# Shaping a nanobody against thiamine-phosphate pyrophosphorylase

The target, from Nitratiruptor thiamine-phosphate pyrophosphorylase: MHLPASKIDYIKEAKRAKLFVIVSTHNEEEMKRAQRAGADMITYSPIFPTPNKGVPKGVKSLRKIVCKSKIPVIALGGIVTKRHIHKIKAARAAGFASIRYFVSPL

The starting nanobody: QVQLVESGGGLVQTGGSLRLSCAASGRTFGISAIGWFRQAPGKEREFVSSINLREGFTFYANSVKGRFTISRDNAKNTVYLQMNSLKAEDTAVYYCAALSGDIRWSYNPRLYAYWGQGTQVTVSS

The binder's CDR3 loop pairs its backbone with target A94, F96 and S98 and reaches a hydrophobic patch at target F20, M41 and I74. CDR2 rests on the helix around target I85. Numbering is sequential along each chain, not by an antibody scheme.

All structures here are computed models, and all binding outcomes are predictions drawn from them. Each mutant is compared with the parent sequence, the best design so far, which changes only where stated.

## The CDR3 backbone and its neighbors

Q: Binder I103 grazes target I74, F96 and A97, and binder S106 hydrogen-bonds to target A94's backbone. Should I103Y/S106Y bind worse than the parent sequence?

A: Yes, far worse in the prediction, with no reliable placement on the target. One or both rings may crowd the paired backbones.

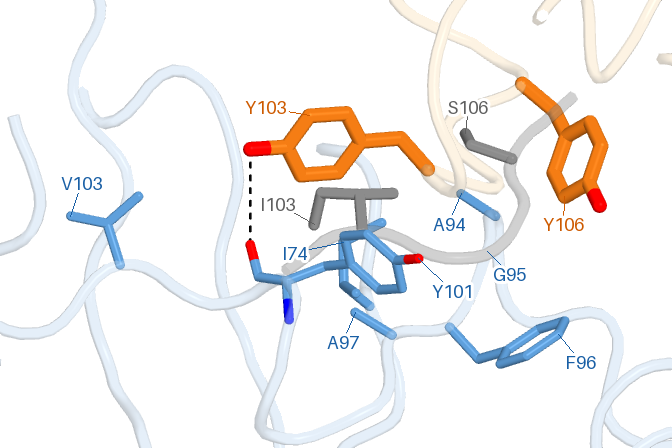
I103Y/S106Y near target I74, A94 and F96, with old side chains gray, new ones orange and target residues blue. Here and below, any dashes link polar atoms that lie close in one sampled model; only those that persist from model to model count as bonds in the text.

Q: Binder W105 lies against target K89 and A94 through F96, and binder L111 against target M41 and I74. Which way does predicted affinity move with W105F/L111F?

A: Sharply downward. No convincing complex forms, suggesting that shape matters beyond hydrophobicity.

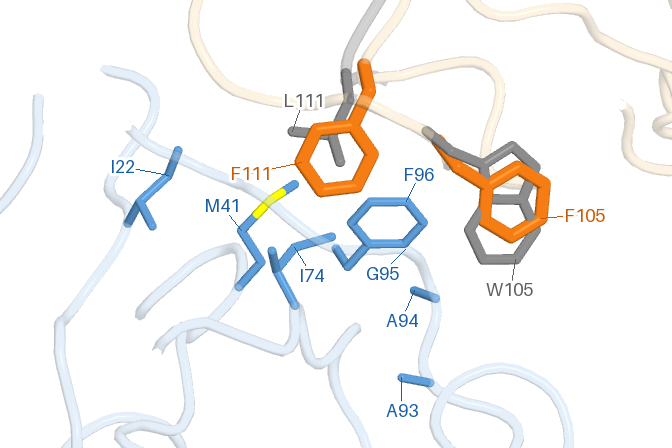
W105F/L111F near target M41, I74 and F96.

Q: Binder D102 pairs backbones with target S98; binder R104 pairs with and leans on target F96, also hydrogen-bonding to S98. Does D102N/R104T leave predicted binding increased, decreased or unchanged?

A: Decreased. T104 retains F96, but N102 loses its backbone bond and binder F57 leaves the helix. Either mutation could be responsible.

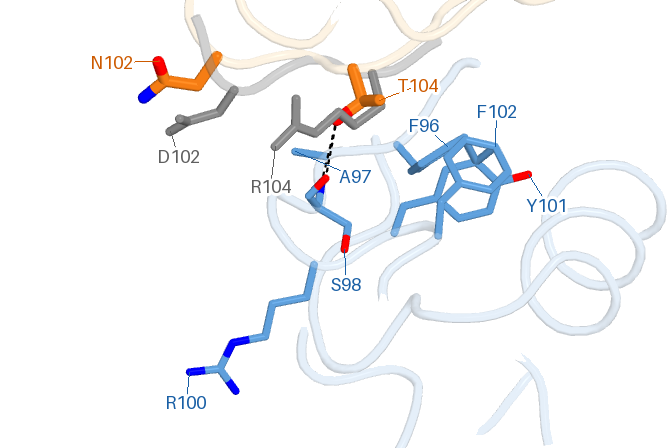
D102N/R104T near target F96, A97 and S98.

Q: Binder F57 touches target K82 and I85, and binder F59 target I85 and F96. Is F57V/F59L a stronger or weaker binder?

A: Much weaker, the model predicts, with no dependable binding position. Smaller aliphatic side chains probably cover this surface poorly.

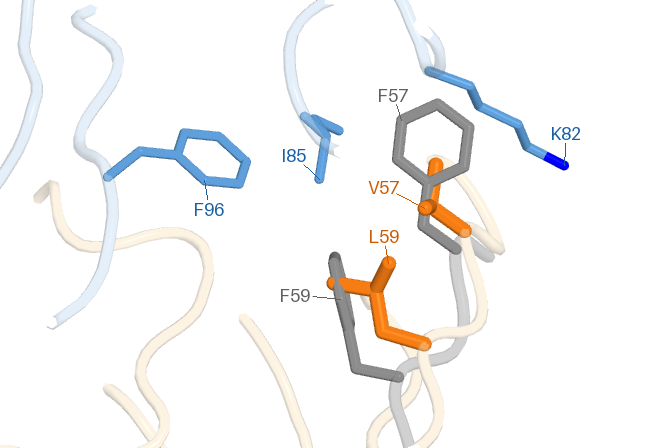
F57V/F59L near target K82, I85 and F96.

Q: Binder R104 engages target F96 and S98. Should R104N alone bind worse?

A: Yes, it is predicted to. N104 still holds both residues, but binder D102 loses its backbone bond and binder L111 loses target I74. Arginine may help seat the whole loop.

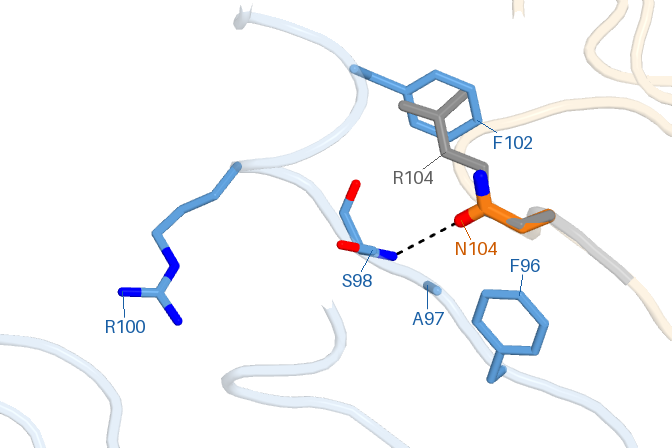
R104N near target F96 and S98.

Q: Binder D102 and S106 bond to the target backbone at S98 and A94, respectively. Where does D102F/S106E take predicted affinity?

A: Far downward, and the binder finds no clear placement. Glutamate cannot donate a hydrogen bond as serine does, which may contribute.

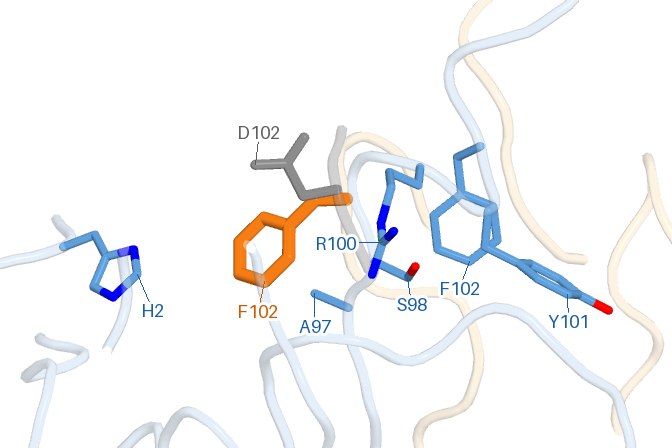
D102F near target H2, A97 and S98.

Q: Binder Y107 rests on target A94 and pairs with its backbone. Is predicted binding increased, decreased or unchanged by Y107F?

A: Decreased. Both contacts survive removal of the hydroxyl, so they do not explain the loss.

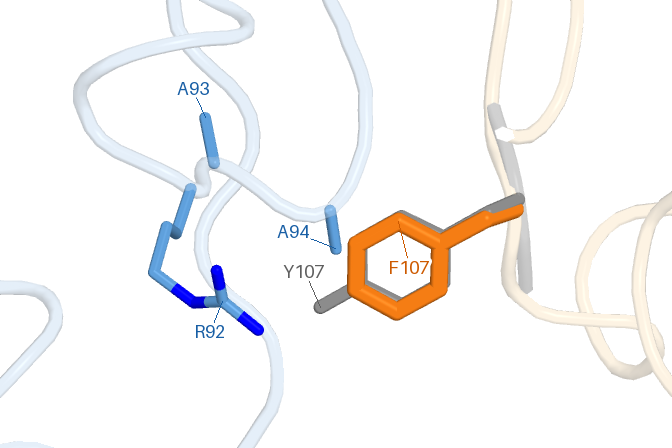
Y107F near target R92, A93 and A94.

Q: Binder D102 and Y107 pair with target S98 and A94. Is D102F/Y107W stronger or weaker?

A: Neither; it is predicted about on par, despite added contacts. The phenylalanine reaches target H2, T43, L76 and A97, and the tryptophan adds bonds to the target backbone at A93 and A94. Tolerance of D102F here points toward S106E as the earlier problem.

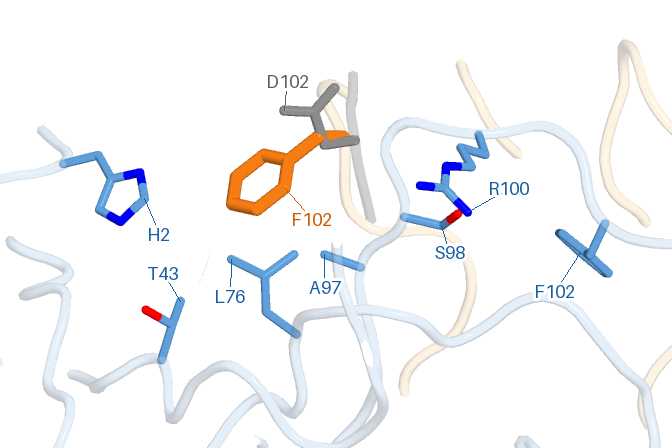
D102F near target H2, T43, L76 and A97.

## The surface around target I85 and F96

Q: Binder F57 covers target K82 and I85, while binder R104 holds target F96 and S98. Should F57S/R104K bind worse?

A: Yes, predicted binding is far worse, with no trustworthy complex. Keeping the positive charge is not enough here, though the lost ring may be the cause.

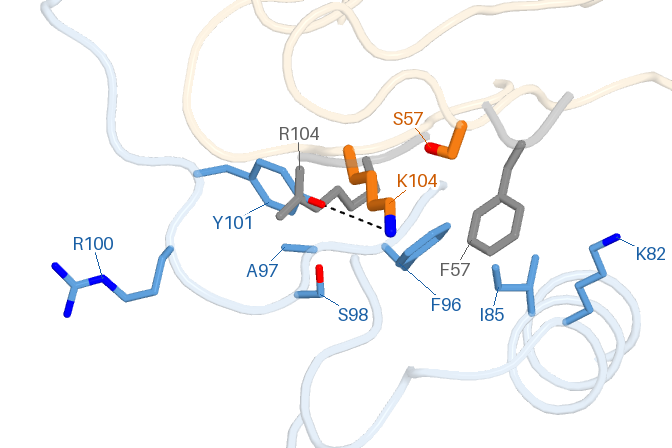
F57S/R104K near target K82, I85, F96 and S98.

Q: Binder D102 pairs with target S98, and binder W105 spans target K89 and A94 through F96. Which way does predicted affinity move with D102E/W105F?

A: Steeply downward, without a settled placement. Both mutants containing W105F fare badly, suggesting that this surface needs the broader indole ring.

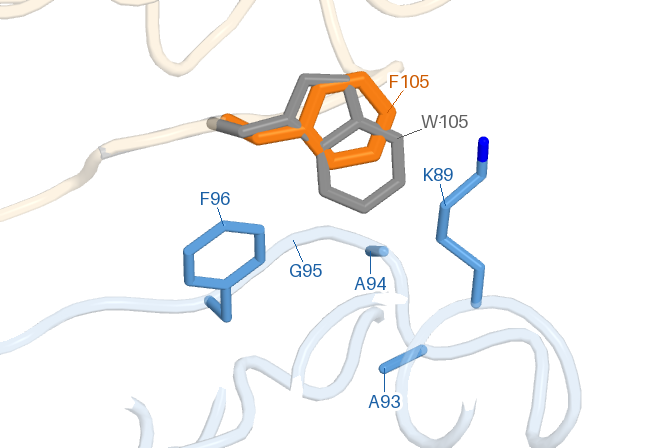
W105F near target K89, G95 and F96.

Q: Binder F57 meets target K82 and I85, and binder D102 meets target S98. Does F57Y/D102E increase predicted binding, decrease it or leave it unchanged?

A: It is roughly unchanged. Y57 keeps I85, and E102 keeps the backbone bond. This strengthens the case against W105F in the previous mutant.

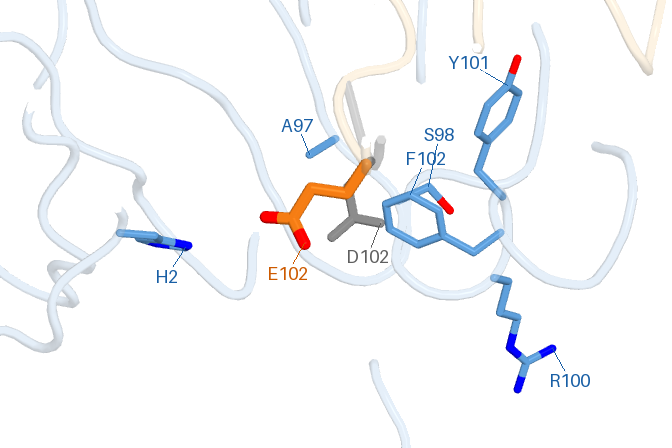
D102E near target A97, S98 and R100.

## The hydrophobic patch and the flanks of CDR3

Q: Binder L111 nestles against target M41 and I74. Is L111F alone stronger or weaker?

A: Far weaker in the prediction, with no credible docking. The space probably cannot take a rigid ring.

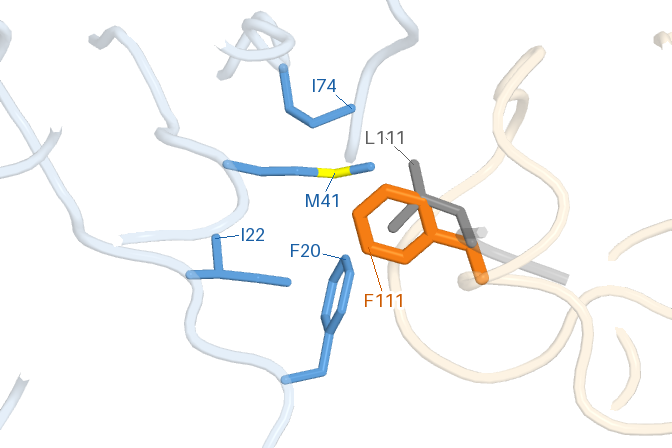
L111F near target F20, M41 and I74.

Q: Binder F59 contacts target I85 and F96, and binder Y107 target A94. Should F59T/Y107W bind worse?

A: Yes, the model expects so. W107 adds a bond to target A93's backbone, but T59 makes no lasting contact. The missing ring at 59 is the likelier cause, since Y107W is tolerated in another pairing.

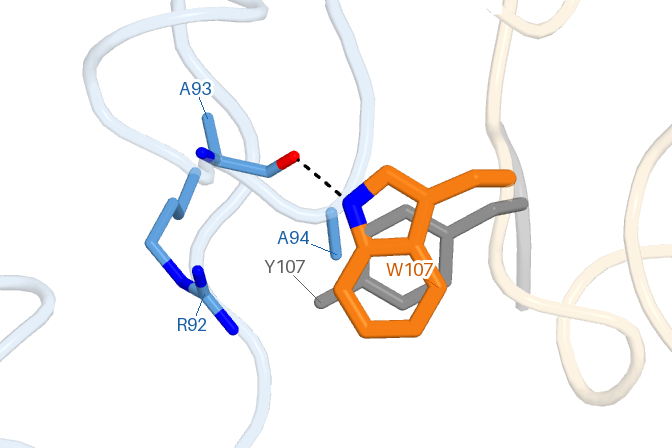
Y107W near target R92, A93 and A94.

Q: Binder Y107 and R110 lie on target A94 and F20, respectively. Where does predicted affinity go with Y107W/R110Y?

A: Downward. W107 again bonds to target A93, but Y110 only brushes target F20 and M41, and binder F57 loses target I85. Flexible arginine may fit this edge better.

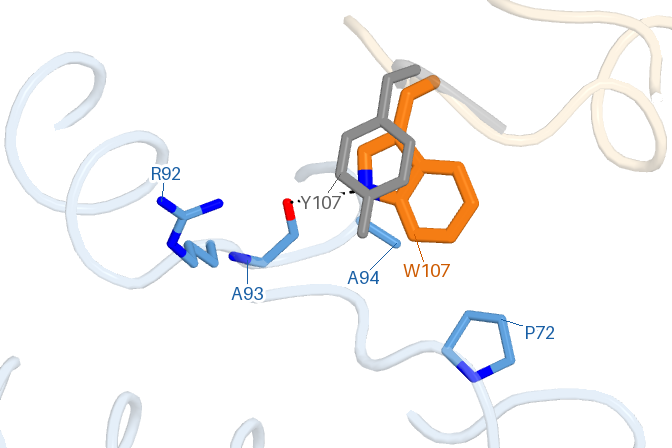
Y107W near target P72, A93 and A94.

Q: Binder D102 and Y107 bracket the paired stretch, at target S98 and A94. Is predicted binding increased, decreased or unchanged by D102N/Y107N?

A: Increased, and this mutant becomes the parent sequence. Both backbone bonds persist, and N102 gains contact with target I99. Neutral polar side chains may suit these ends, though neither mutation is tested alone.

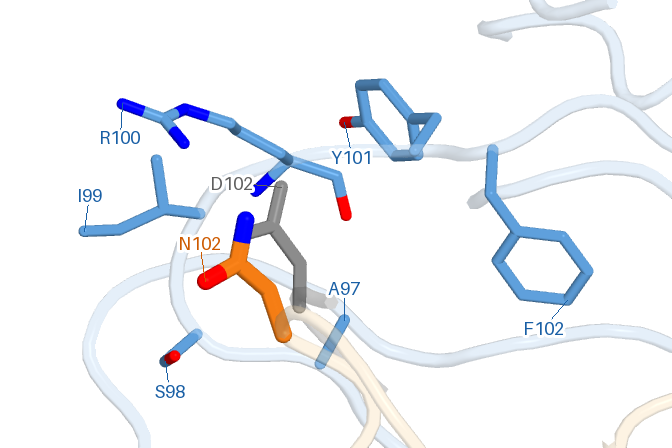
D102N near target S98, I99 and R100.

Q: Binder N52 has no stable target contact, while binder L111 touches target M41 and I74. Is N52H/L111V stronger or weaker?

A: Stronger by prediction, so both mutations carry forward. H52 makes no stable contact either, while V111 sits on target F20 and M41. Binder N102 and R104 gain bonds to the target backbone at S98 and I79. The smaller valine may let the loop settle, though H52 could contribute indirectly.

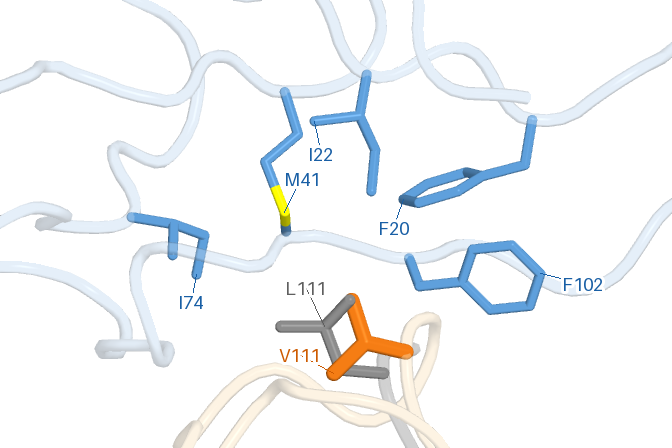
L111V near target F20, M41 and I74.

Q: Binder F57 now touches target I85; binder R110 rests on target F20, near like-charged K15, and forms a salt bridge with target D40. Should F57S/R110W bind worse?

A: Yes, far worse in the model, and the binder shifts. S57 loses the helix, W110 keeps F20 without the salt bridge, and binder N108 and V111 each lose a contact with the patch. Both mutations plausibly remove anchors.

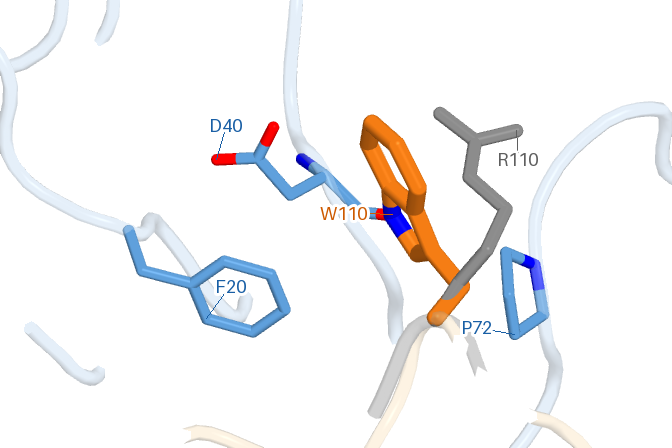
R110W near target F20, D40 and P72, with the old binder overlaid on the new pose.

Q: Binder N108 leans on target M41. Which way does predicted affinity move with N108D?

A: Upward, and the mutation joins the parent sequence. D108 keeps M41, while binder R110 gains a bond to target D40's backbone. The new negative charge may help orient that arginine.

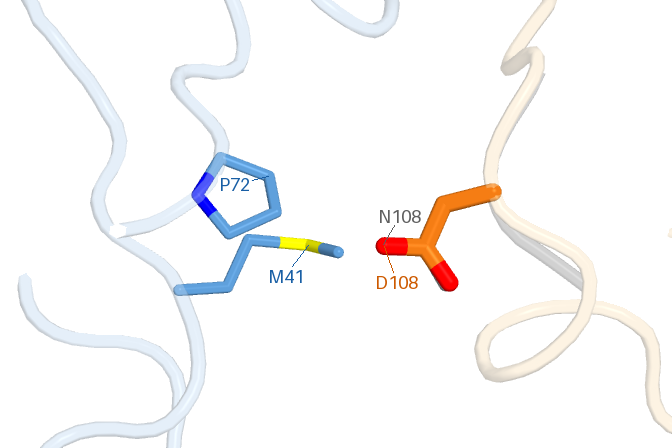
N108D near target M41 and P72.

Q: Binder E55 lacks a consistent target contact, and binder V111 touches target F20 and M41. Does E55R/V111L leave predicted binding increased, decreased or unchanged?

A: Decreased. R55 merely skims target V80, L111 retains only M41, and binder R110 loses its new backbone bond. This fits a preference for valine, although E55R may share the blame.

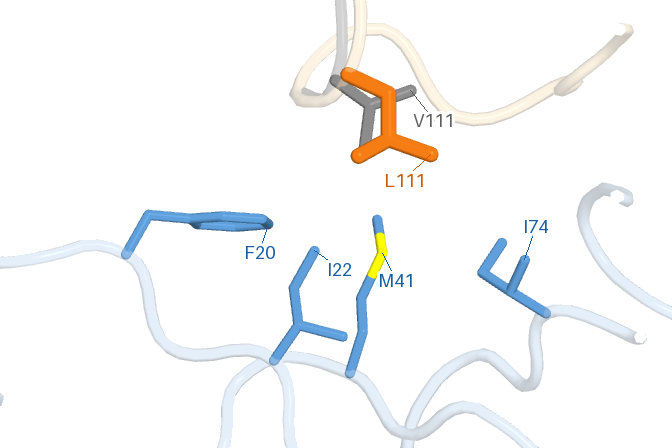
V111L near target F20, M41 and I74.

## The whole interface

The best design carries N52H/D102N/Y107N/N108D/L111V and is predicted to bind far better than the start, in a confidently modeled complex.

Its sequence: QVQLVESGGGLVQTGGSLRLSCAASGRTFGISAIGWFRQAPGKEREFVSSIHLREGFTFYANSVKGRFTISRDNAKNTVYLQMNSLKAEDTAVYYCAALSGNIRWSNDPRVYAYWGQGTQVTVSS

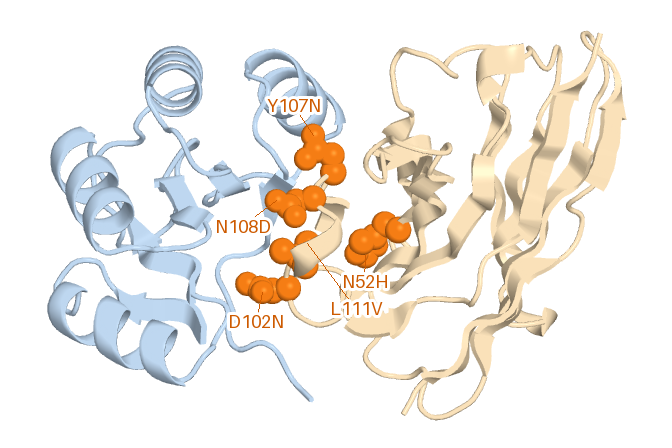
The final complex, with the target pale blue, the binder pale orange and side chains that differ from the start as orange spheres.

The predictions favor a CDR3 whose positions 102, 104, 105 and 107 pair backbones with target S98, F96 and A94. Its center prefers long R104, broad W105 and small, hydrogen-bonding S106, though only R104 is tested alone. Asparagines at 102 and 107 do well together, whereas larger rings there add contacts without a predicted gain.

On either side, the models favor aromatic rings at binder 57 and 59, against target I85 and F96, and binder D108, R110 and compact V111 by target F20, D40 and M41. They argue against shrinking the CDR2 rings or binder R104 and W105, enlarging binder S106, or placing aromatic side chains at binder 110 or 111.